# Interface edits in a minibinder against P53 and DNA damage-regulated protein 1

The target is P53 and DNA damage-regulated protein 1 from Digenea, and the sequence used may represent a single domain. Its site comprises two strands, rich in aromatic and aliphatic residues, and neighboring helices that carry several charged side chains. All structures and binding effects described here are computed rather than measured.

Target sequence: MDFTSQSKVIKHLEEIEEAGEMVLAKQQQCIVYDRNRQKSREAVRKLMQLNSQNKQWTCLSDQFFLFPLDRLKKAIEEDIKVYDSEIQKLKNQLKEDINWLHELEGKESLKGFDLLPLKF

The starting minibinder has 84 residues and meets the site with two helices and long stretches of loop. Each design is made from the running best and compared with it.

Starting binder sequence: PVTAAEQARFMLALVDELLAEGDEVEVAPSPDGEPAEPPAEAEGPILHFPFPEVGVDEEDLREARRLVREFRRRVLEAERRRAQ

A model of the two together, with the target as the first chain:
Amino acid sequence: MDFTSQSKVIKHLEEIEEAGEMVLAKQQQCIVYDRNRQKSREAVRKLMQLNSQNKQWTCLSDQFFLFPLDRLKKAIEEDIKVYDSEIQKLKNQLKEDINWLHELEGKESLKGFDLLPLKF
Amino acid sequence: PVTAAEQARFMLALVDELLAEGDEVEVAPSPDGEPAEPPAEAEGPILHFPFPEVGVDEEDLREARRLVREFRRRVLEAERRRAQ
């Protein structure tokens, strides 16, 4: 076996590994974005339960601000819309990455490969 | 907004809009930019703003804190202009 044949096999395996890593990274990003969206939904629910105040004390990091409640709620609702859009984009990209991984794995179906047995 | 800094920038734009409309936005007192204490005049629960939980990205969190301190500065400047 010459070095050119070994190099092709190693490169192909590296491509598969890289494609798999991209899939896993995007899956994790979906989990994080979905969690953040849920936190924003919870905040909106809390604001909807407030019925006597037109302003709401809000903790931002280590500071406290008094905002008009309706404007604060609208801002968080807009965040939720952004999360909806970003999650959809991410899911579409994930489908593309999974398809690419399958294409790489299909090329490795080994039909026509002349390899030594590696049974150990 | 998918990062804490991006969300803080979004909130900064809201603060600018409120101040331009003449709405009063208040900030709890804090000595020398230190962490503030919860406001004594709050009569109900305090909402903890839902910043994104990104991974352990210290640069993002540091930028978000900087932007929150910029909110504070702009609110205080608007209060000073009203008091003349």
């Amino acid at each position: 076996m010459d070095f050119t044949s070994q190099s092709k096999v190693i490169k192909h395996l590296e491509e598969i590994e890289e494609a798999g890593e991209m899939v896993l990274a995007k899956q994790q990003q979906c989990i994080v974005y979905d969690r953040n969206r849920q936190k924003s939904r919870e905040a909106v629910r809390k604001l909807m339960q407030l019925n006597s105040q037109n302003k709401q004390w809000t903790c931002l990091s280590d500071q406290f601000f008094l905002f008009p409640l309706d404007r604060l709620k609208k801002a968080i609702e807009e965040d939720i819309k952004v999360y909806d859009s970003e999650i959809q984009k991410l899911k579409n990209q994930l489908k593309e990455d999974i398809n690419w991984l399958h294409e790489l794995e299909g090329k490795e179906s080994l039909k026509g490969f002349d390899l030594l047995p590696l049974k150990f | 907004p998918v990062t804490a800094a991006e969300q803080a920038r979004f909130m900064l734009a809201l603060v600018d809009e409120l101040l331009a409309e003449g709405d009063e936005v208040e900030v709890a007192p804090s000595p020398d930019g230190e962490p503030a204490e919860p406001p004594a005049e709050a009569e109900g629960p305090i909402l903890h703003f839902p910043f994104p939980e990104v991974g352990v990205d210290e640069e993002d969190l540091r930028e978000a804190r900087r932007l929150v301190r910029e909110f504070r500065r702009r609110v205080l400047e608007a209060e000073r202009r009203r008091a003349q």

## Glu41→Gln

With Glu41→Gln, predicted binding is essentially unchanged, and the starting design remains the running best. Glu41, in a binder loop, rests against target Trp57, whereas the glutamine finds no lasting partner. Neither this contact nor the negative charge appears to matter much.

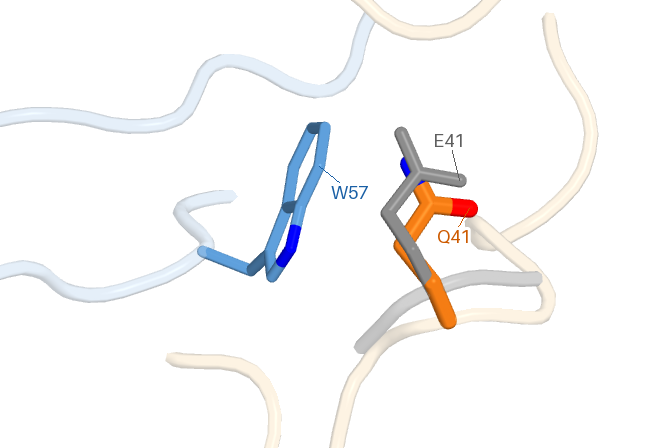
Glu41→Gln beside target Trp57, with the old side chain in gray, the new one in orange and target residues in blue. In every panel, a dashed line is a polar contact in that particular model; the text goes by what most predictions agree on, which may be fewer bonds.

## Pro45→Asn

Pro45→Asn is computed to be favorable and becomes the running best. The loop proline hydrogen-bonds to target Gln56 through its backbone alone. Asparagine preserves that bond and adds one from its side-chain amide, which proline cannot offer. This addition probably accounts for the gain, even though binder Ile46 loses its packing against target Trp57 and Thr58.

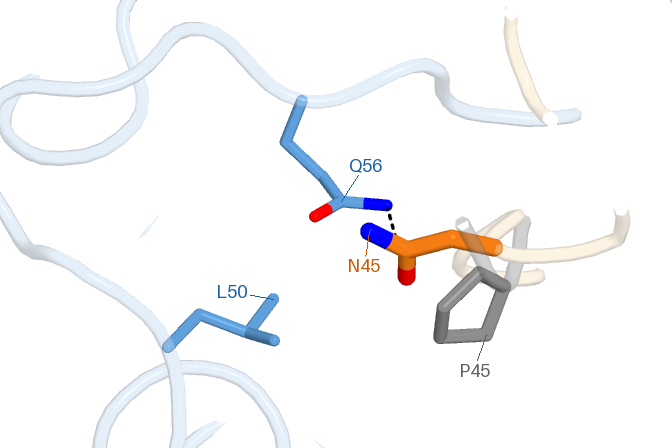
Pro45→Asn with target Leu50 and Gln56.

## His48→Val

His48→Val leaves predicted binding about the same and is not retained. The loop histidine lies against target Cys59, which valine only grazes, while binder Ile46 regains contact with target Trp57. The changes may offset each other, or the histidine ring may simply contribute little.

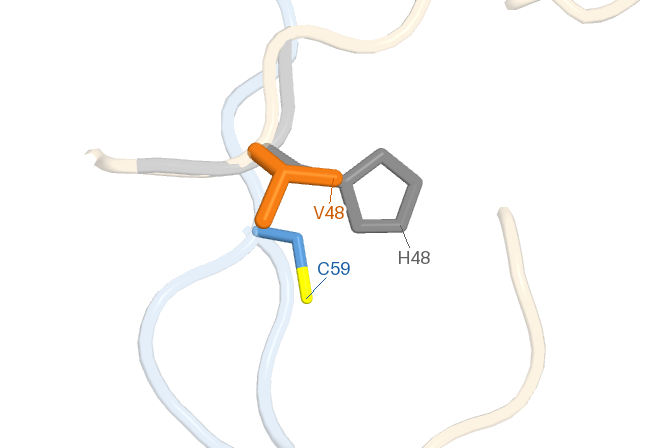
His48→Val next to target Cys59.

## Leu47→Val/Phe51→Gln/Glu53→Thr

Predicted binding is reduced by Leu47→Val/Phe51→Gln/Glu53→Thr, and these loop edits are dropped. At binder position 47, valine keeps the backbone hydrogen bonds to target Trp57 and Cys59 but no longer reaches target Ala43, Lys46 or Leu72. Gln51 lacks the phenyl ring's contact with target Leu60. Thr53 replaces a salt bridge to target Lys39 with a hydrogen bond and loses the backbone bond to target Asn36.

Thinner nonpolar packing and the lost charge pair plausibly outweigh a new salt bridge from binder Asp23 to target Arg71, although the edits cannot be judged separately.

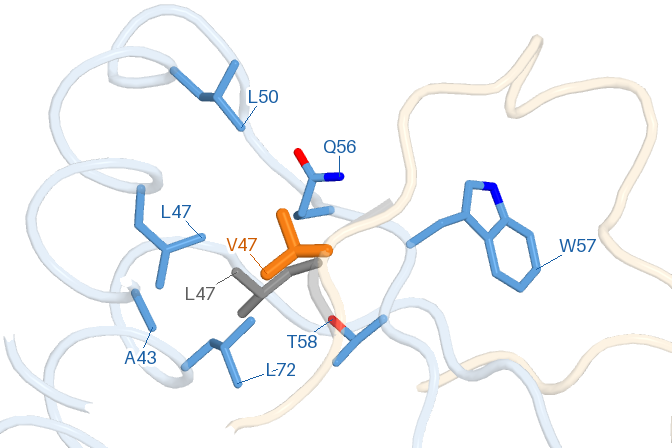
Binder Leu47→Val among target Ala43, Leu47, Gln56, Trp57 and Leu72.

## Pro1→Trp

Pro1→Trp is computed to be strongly unfavorable, so the running best stands. The binder's N-terminal proline only brushes target Tyr33, and tryptophan makes no persistent contact with the target. So small a difference in contacts does not explain the result.

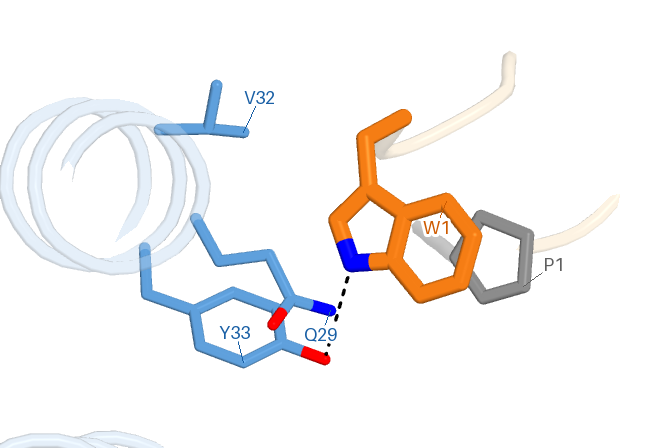
Pro1→Trp near target Gln29, Val32 and Tyr33, with the old binder superimposed on the new pose.

## Val54→Asp

Predicted binding is improved by Val54→Asp, which joins Asn45 in the running best. Like valine, the aspartate in this loop contacts target Val32 and forms a backbone hydrogen bond to target Asn36. Its carboxylate also makes a salt bridge with target Arg35. The likely benefit is that a positive charge on the target helix gains a partner while the existing contacts survive.

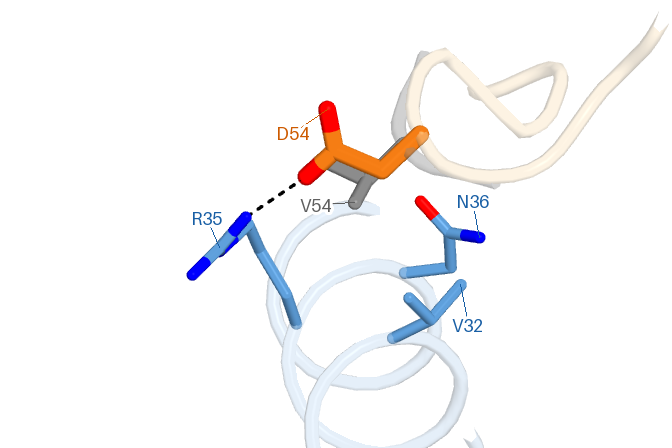
Val54→Asp with target Val32, Arg35 and Asn36.

## Gln7→Phe/Ser30→Ala/Ala40→Pro

For Gln7→Phe/Ser30→Ala/Ala40→Pro, predicted binding is greatly reduced, and the design is set aside. In the binder's first helix, Gln7 lies against target Asp79 and hydrogen-bonds to target Tyr83; phenylalanine keeps only the former contact. In the loop, position 30 skims target Gln63 and position 40 has no stable partner, both before and after.

Elsewhere, binder Leu47 loses target Gln56 and Leu72, while the gains include binder Leu14 meeting target Phe67. A bulky ring beside a carboxylate, or a proline constraining the loop, could be responsible, but neither is tested alone.

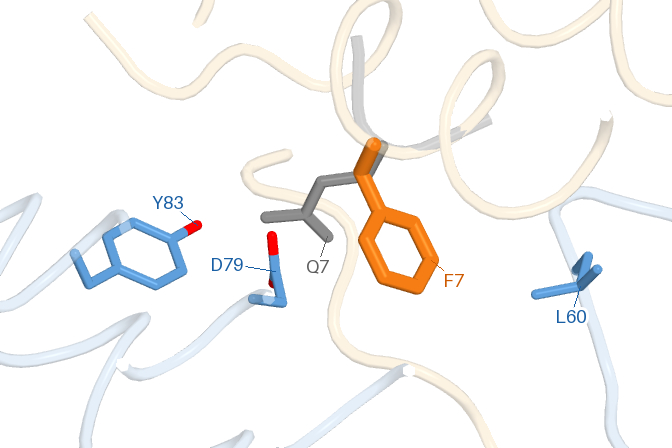
Gln7→Phe with target Leu60, Asp79 and Tyr83.

## Pro1→Tyr

Pro1→Tyr is computed to be roughly neutral and is not carried forward. Proline in the running best makes glancing contact with target Val82, and tyrosine touches target Tyr33 and Glu86 just as lightly. Since this aromatic residue is tolerated, bulk alone seems an inadequate explanation for the tryptophan result.

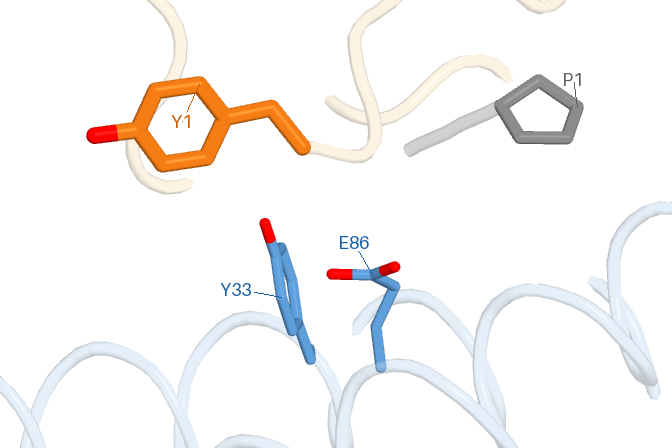
Pro1→Tyr near target Tyr33 and Glu86, with the old binder overlaid on the new pose.

## Val2→Ala

Val2→Ala sharply reduces predicted binding and is discarded. From the binder's N-terminal loop, valine nestles against target Tyr33, Tyr83 and Glu86, of which alanine reaches only Tyr33. Binder Gln7 also switches its hydrogen bond from target Tyr83 to Asp79. Valine's branched side chain probably secures this end of the binder against the target helices in a way that a methyl group cannot.

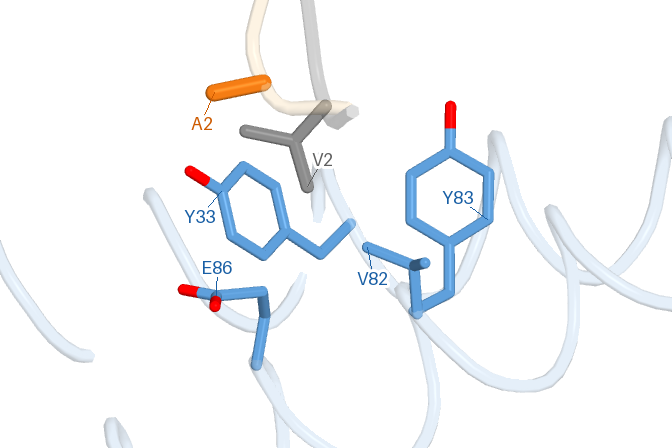
Val2→Ala among target Tyr33, Val82, Tyr83 and Glu86.

## Val68→Arg

The computed effect of Val68→Arg is highly unfavorable, and valine stays. Val68, in the binder's second helix, fits against target Leu60, Ser61, Gln63 and Phe65, around the turn between the strands. Arginine retains only a faint contact with Ser61, and neighboring binder Arg69 loses its salt bridge to target Asp62. A long, charged side chain appears ill suited to this snug, partly nonpolar patch.

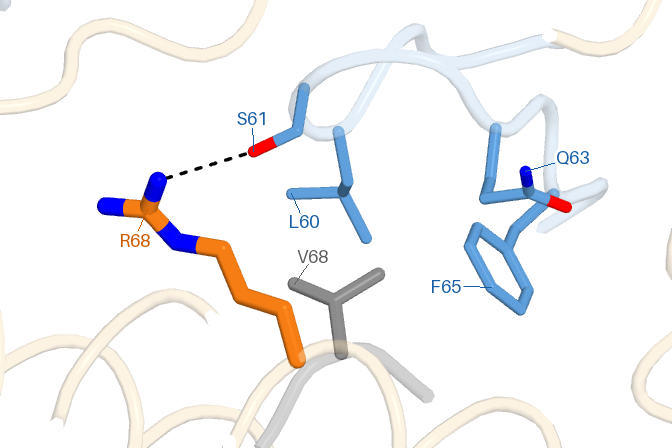
Val68→Arg with target Leu60, Ser61, Gln63 and Phe65.

## Gln7→Val/Phe10→Ser/Val27→Leu

Predicted binding is little changed by Gln7→Val/Phe10→Ser/Val27→Leu, so none of these edits is kept. Val7 still contacts target Asp79 but cannot hydrogen-bond to target Tyr83. Ser10, in the same helix, gives up a marginal contact with Asp79, and loop residue Leu27 lies on target Phe65 as valine does. The Gln7 hydrogen bond therefore looks dispensable, unless gains such as a salt bridge from binder Asp54 to target Lys39 compensate.

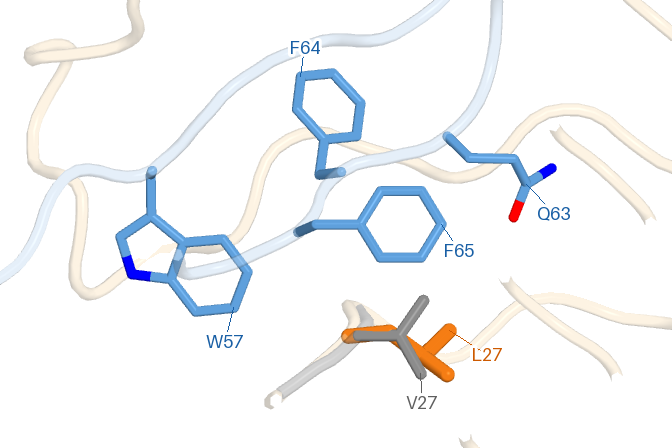
Val27→Leu with target Trp57, Gln63, Phe64 and Phe65.

## Val2→Arg/Glu17→Asp/Ile46→Trp

Together, Val2→Arg/Glu17→Asp/Ile46→Trp are computed to be very unfavorable and are not adopted. Arg2 trades valine's packing against target Tyr33, Tyr83 and Glu86 for a salt bridge with target Asp79. In the first helix, the shorter Asp17 loses glutamate's salt bridge to target Arg71. Trp46 adds target Trp57 to its contacts, but adjacent binder Asn45 loses its side-chain bond to target Gln56.

The loss at position 2 echoes the alanine variant and is a plausible contributor, though the other edits may share the cost.

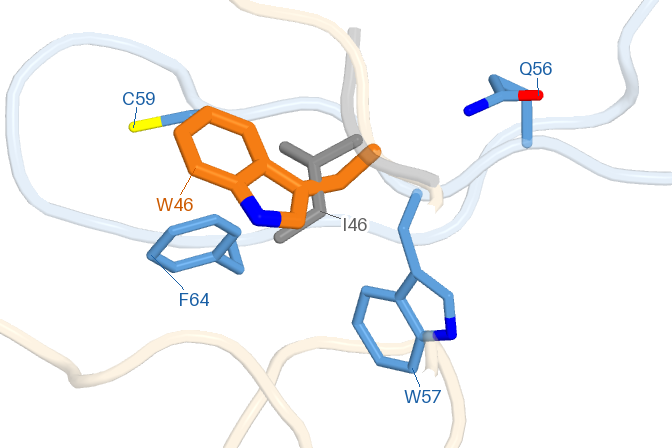
Ile46→Trp with target Gln56, Trp57, Cys59 and Phe64.

## Glu17→Asp/Ala36→Gly/Leu47→Ile

With Glu17→Asp/Ala36→Gly/Leu47→Ile, predicted binding is reduced, leaving the running best in place. Asp17 again fails to form the salt bridge with target Arg71. Gly36 keeps the loop's backbone bond to target Asp62 but, lacking a methyl group, loses target Gln63 and Phe64. Binder Ile47 maintains its backbone pairing while losing target Ala43 and Leu72, as valine does. Leucine's shape may suit this spot better than a β-branched residue, but both comparisons involve other edits.

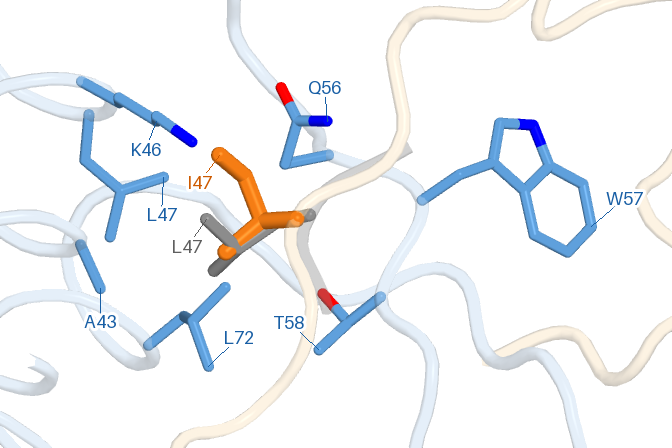
Binder Leu47→Ile among target Ala43, Lys46, Leu47, Gln56 and Leu72.

## Phe51→Glu

A large reduction in predicted binding follows Phe51→Glu, and the edit is dropped. Phenylalanine covers target Leu60 while its backbone hydrogen-bonds to target Lys39. Glutamate loses both interactions and bonds instead to the backbone of target Ser61. That bond probably cannot repay the lost packing and the cost of placing a charge beside a nonpolar surface.

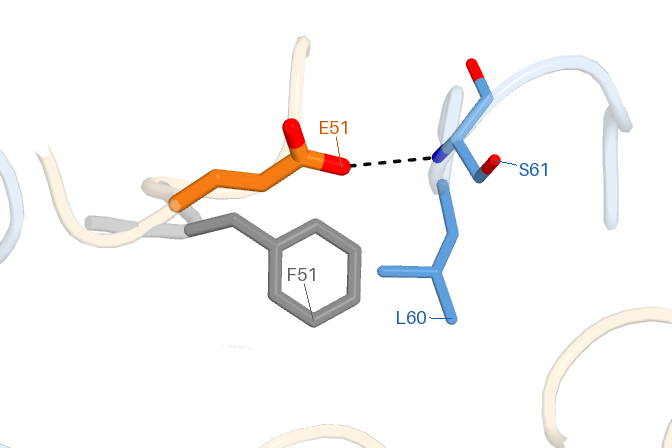
Phe51→Glu beside target Leu60 and Ser61.

## Phe10→Ala/Ala36→Ile/Phe71→Met

Phe10→Ala/Ala36→Ile/Phe71→Met is computed to be favorable, and all three edits enter the running best. Ala10 sheds a slight contact with target Asp79. Ile36 presents a larger side chain to target Gln63 and Phe64 but loses the backbone bond to target Asp62. Met71, in the second helix, keeps target Phe65 and releases target Leu60.

Binder Met11 now reaches that leucine, while binder Leu14 and Phe49 gain target Phe67 and Thr58, respectively. Removing two large rings may let the binder settle differently, offsetting losses such as the salt bridge from binder Arg69 to target Asp62. No single edit can be credited.

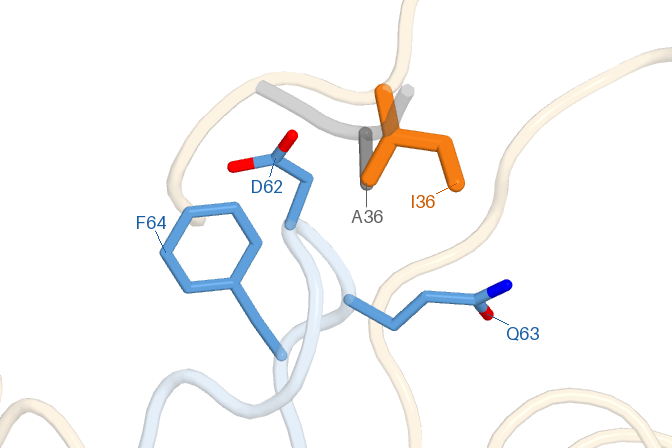
Ala36→Ile with target Asp62, Gln63 and Phe64.

## Ile36→Glu

Ile36→Glu makes no appreciable difference to predicted binding, so isoleucine remains. Glutamate preserves the packing against target Gln63 and Phe64 and also contacts target Asp62. Its methylene groups may stand in for isoleucine, suggesting that the position does not need a wholly nonpolar residue.

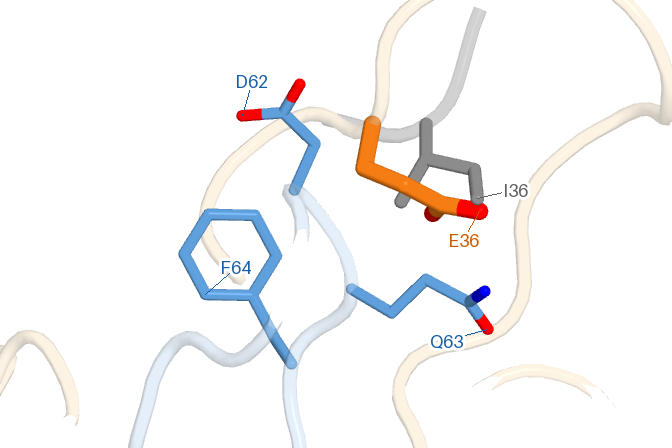
Ile36→Glu beside target Asp62, Gln63 and Phe64.

## Asp54→Glu

Predicted binding is effectively unchanged by Asp54→Glu, and aspartate is retained. Both acids contact target Val32 and pair with target Arg35. Glutamate also restores a backbone bond to target Asn36 that the running best now lacks. Negative charge seems to matter more here than side-chain length.

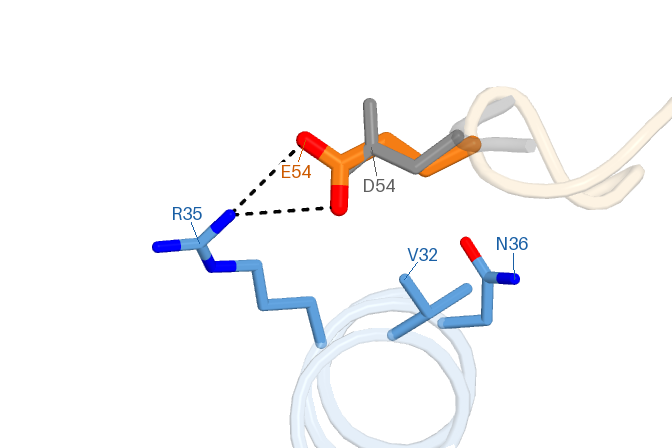
Asp54→Glu with target Val32, Arg35 and Asn36.

## Val15→Leu/His48→Glu/Phe51→Tyr

The combination Val15→Leu/His48→Glu/Phe51→Tyr is computed to be about neutral and does not replace the running best. In the first helix, Leu15 meets target Phe67 more loosely than valine does, while Glu48 lies against target Cys59 much like histidine. Tyr51 preserves the interactions with target Leu60 and Lys39 and adds a hydrogen bond to target Ser61. Alongside the glutamine and glutamate variants, this suggests that the aromatic ring is the useful feature at position 51.

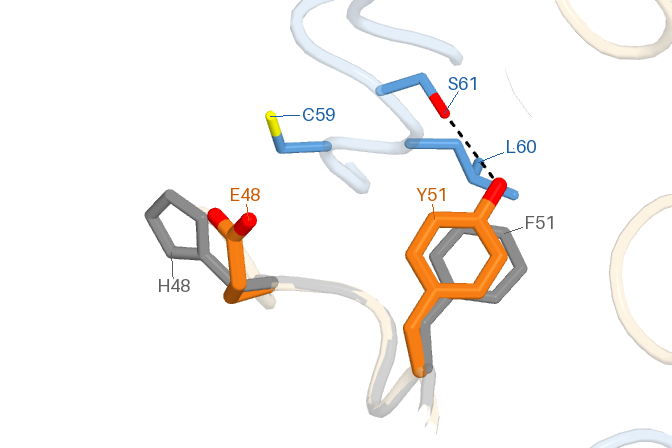
Phe51→Tyr and His48→Glu with target Cys59, Leu60 and Ser61.

## Phe10→Ala/Ala36→Ile/Pro45→Asn/Val54→Asp/Phe71→Met

The best design overall carries these five edits. Its predicted binding is greatly improved over that of the starting design, and its interface is modelled with confidence.

Final binder sequence: PVTAAEQARAMLALVDELLAEGDEVEVAPSPDGEPIEPPAEAEGNILHFPFPEDGVDEEDLREARRLVREMRRRVLEAERRRAQ

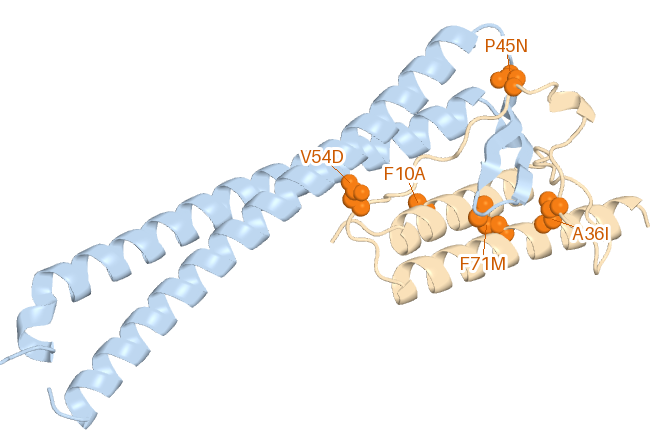
The whole final complex, with the target in pale blue, the binder in pale orange and side chains that differ from the start as orange spheres.

## What the target wants from a binder

The predictions favor a binder that pairs its backbone with the target strands and covers the nonpolar surface around them. Binder Glu26 and Ala28 pair with target Leu66 and Phe64, and binder Leu47 and Phe49 with the strand bearing target Trp57 and Cys59. Binder Met11, Leu14, Val15 and Leu18 gather around target Phe67. The clearest side-chain preferences are valine at binder position 2 against target Tyr33 and Tyr83, a compact nonpolar residue at 68, and an aromatic ring at 51 over target Leu60. Leucine at 47 also appears preferred, on evidence from combined edits.

Around this core, the predictions favor an acid at binder position 54 for target Arg35 and asparagine at 45 for target Gln56. Less certainly, they favor glutamates at 17 and 53 for target Arg71 and Lys39. Binder Ala10, Ile36 and Met71 are favorable as a group, and positions 36, 41 and 48 each accept some variation.

The computed results argue against shrinking binder Val2, introducing glutamate at 51 or arginine at 68, and placing tryptophan at the N-terminus. More generally, new polar contacts are predicted to help when the edited residue keeps its existing interactions, while designs that exchange close nonpolar packing for them tend to fare poorly.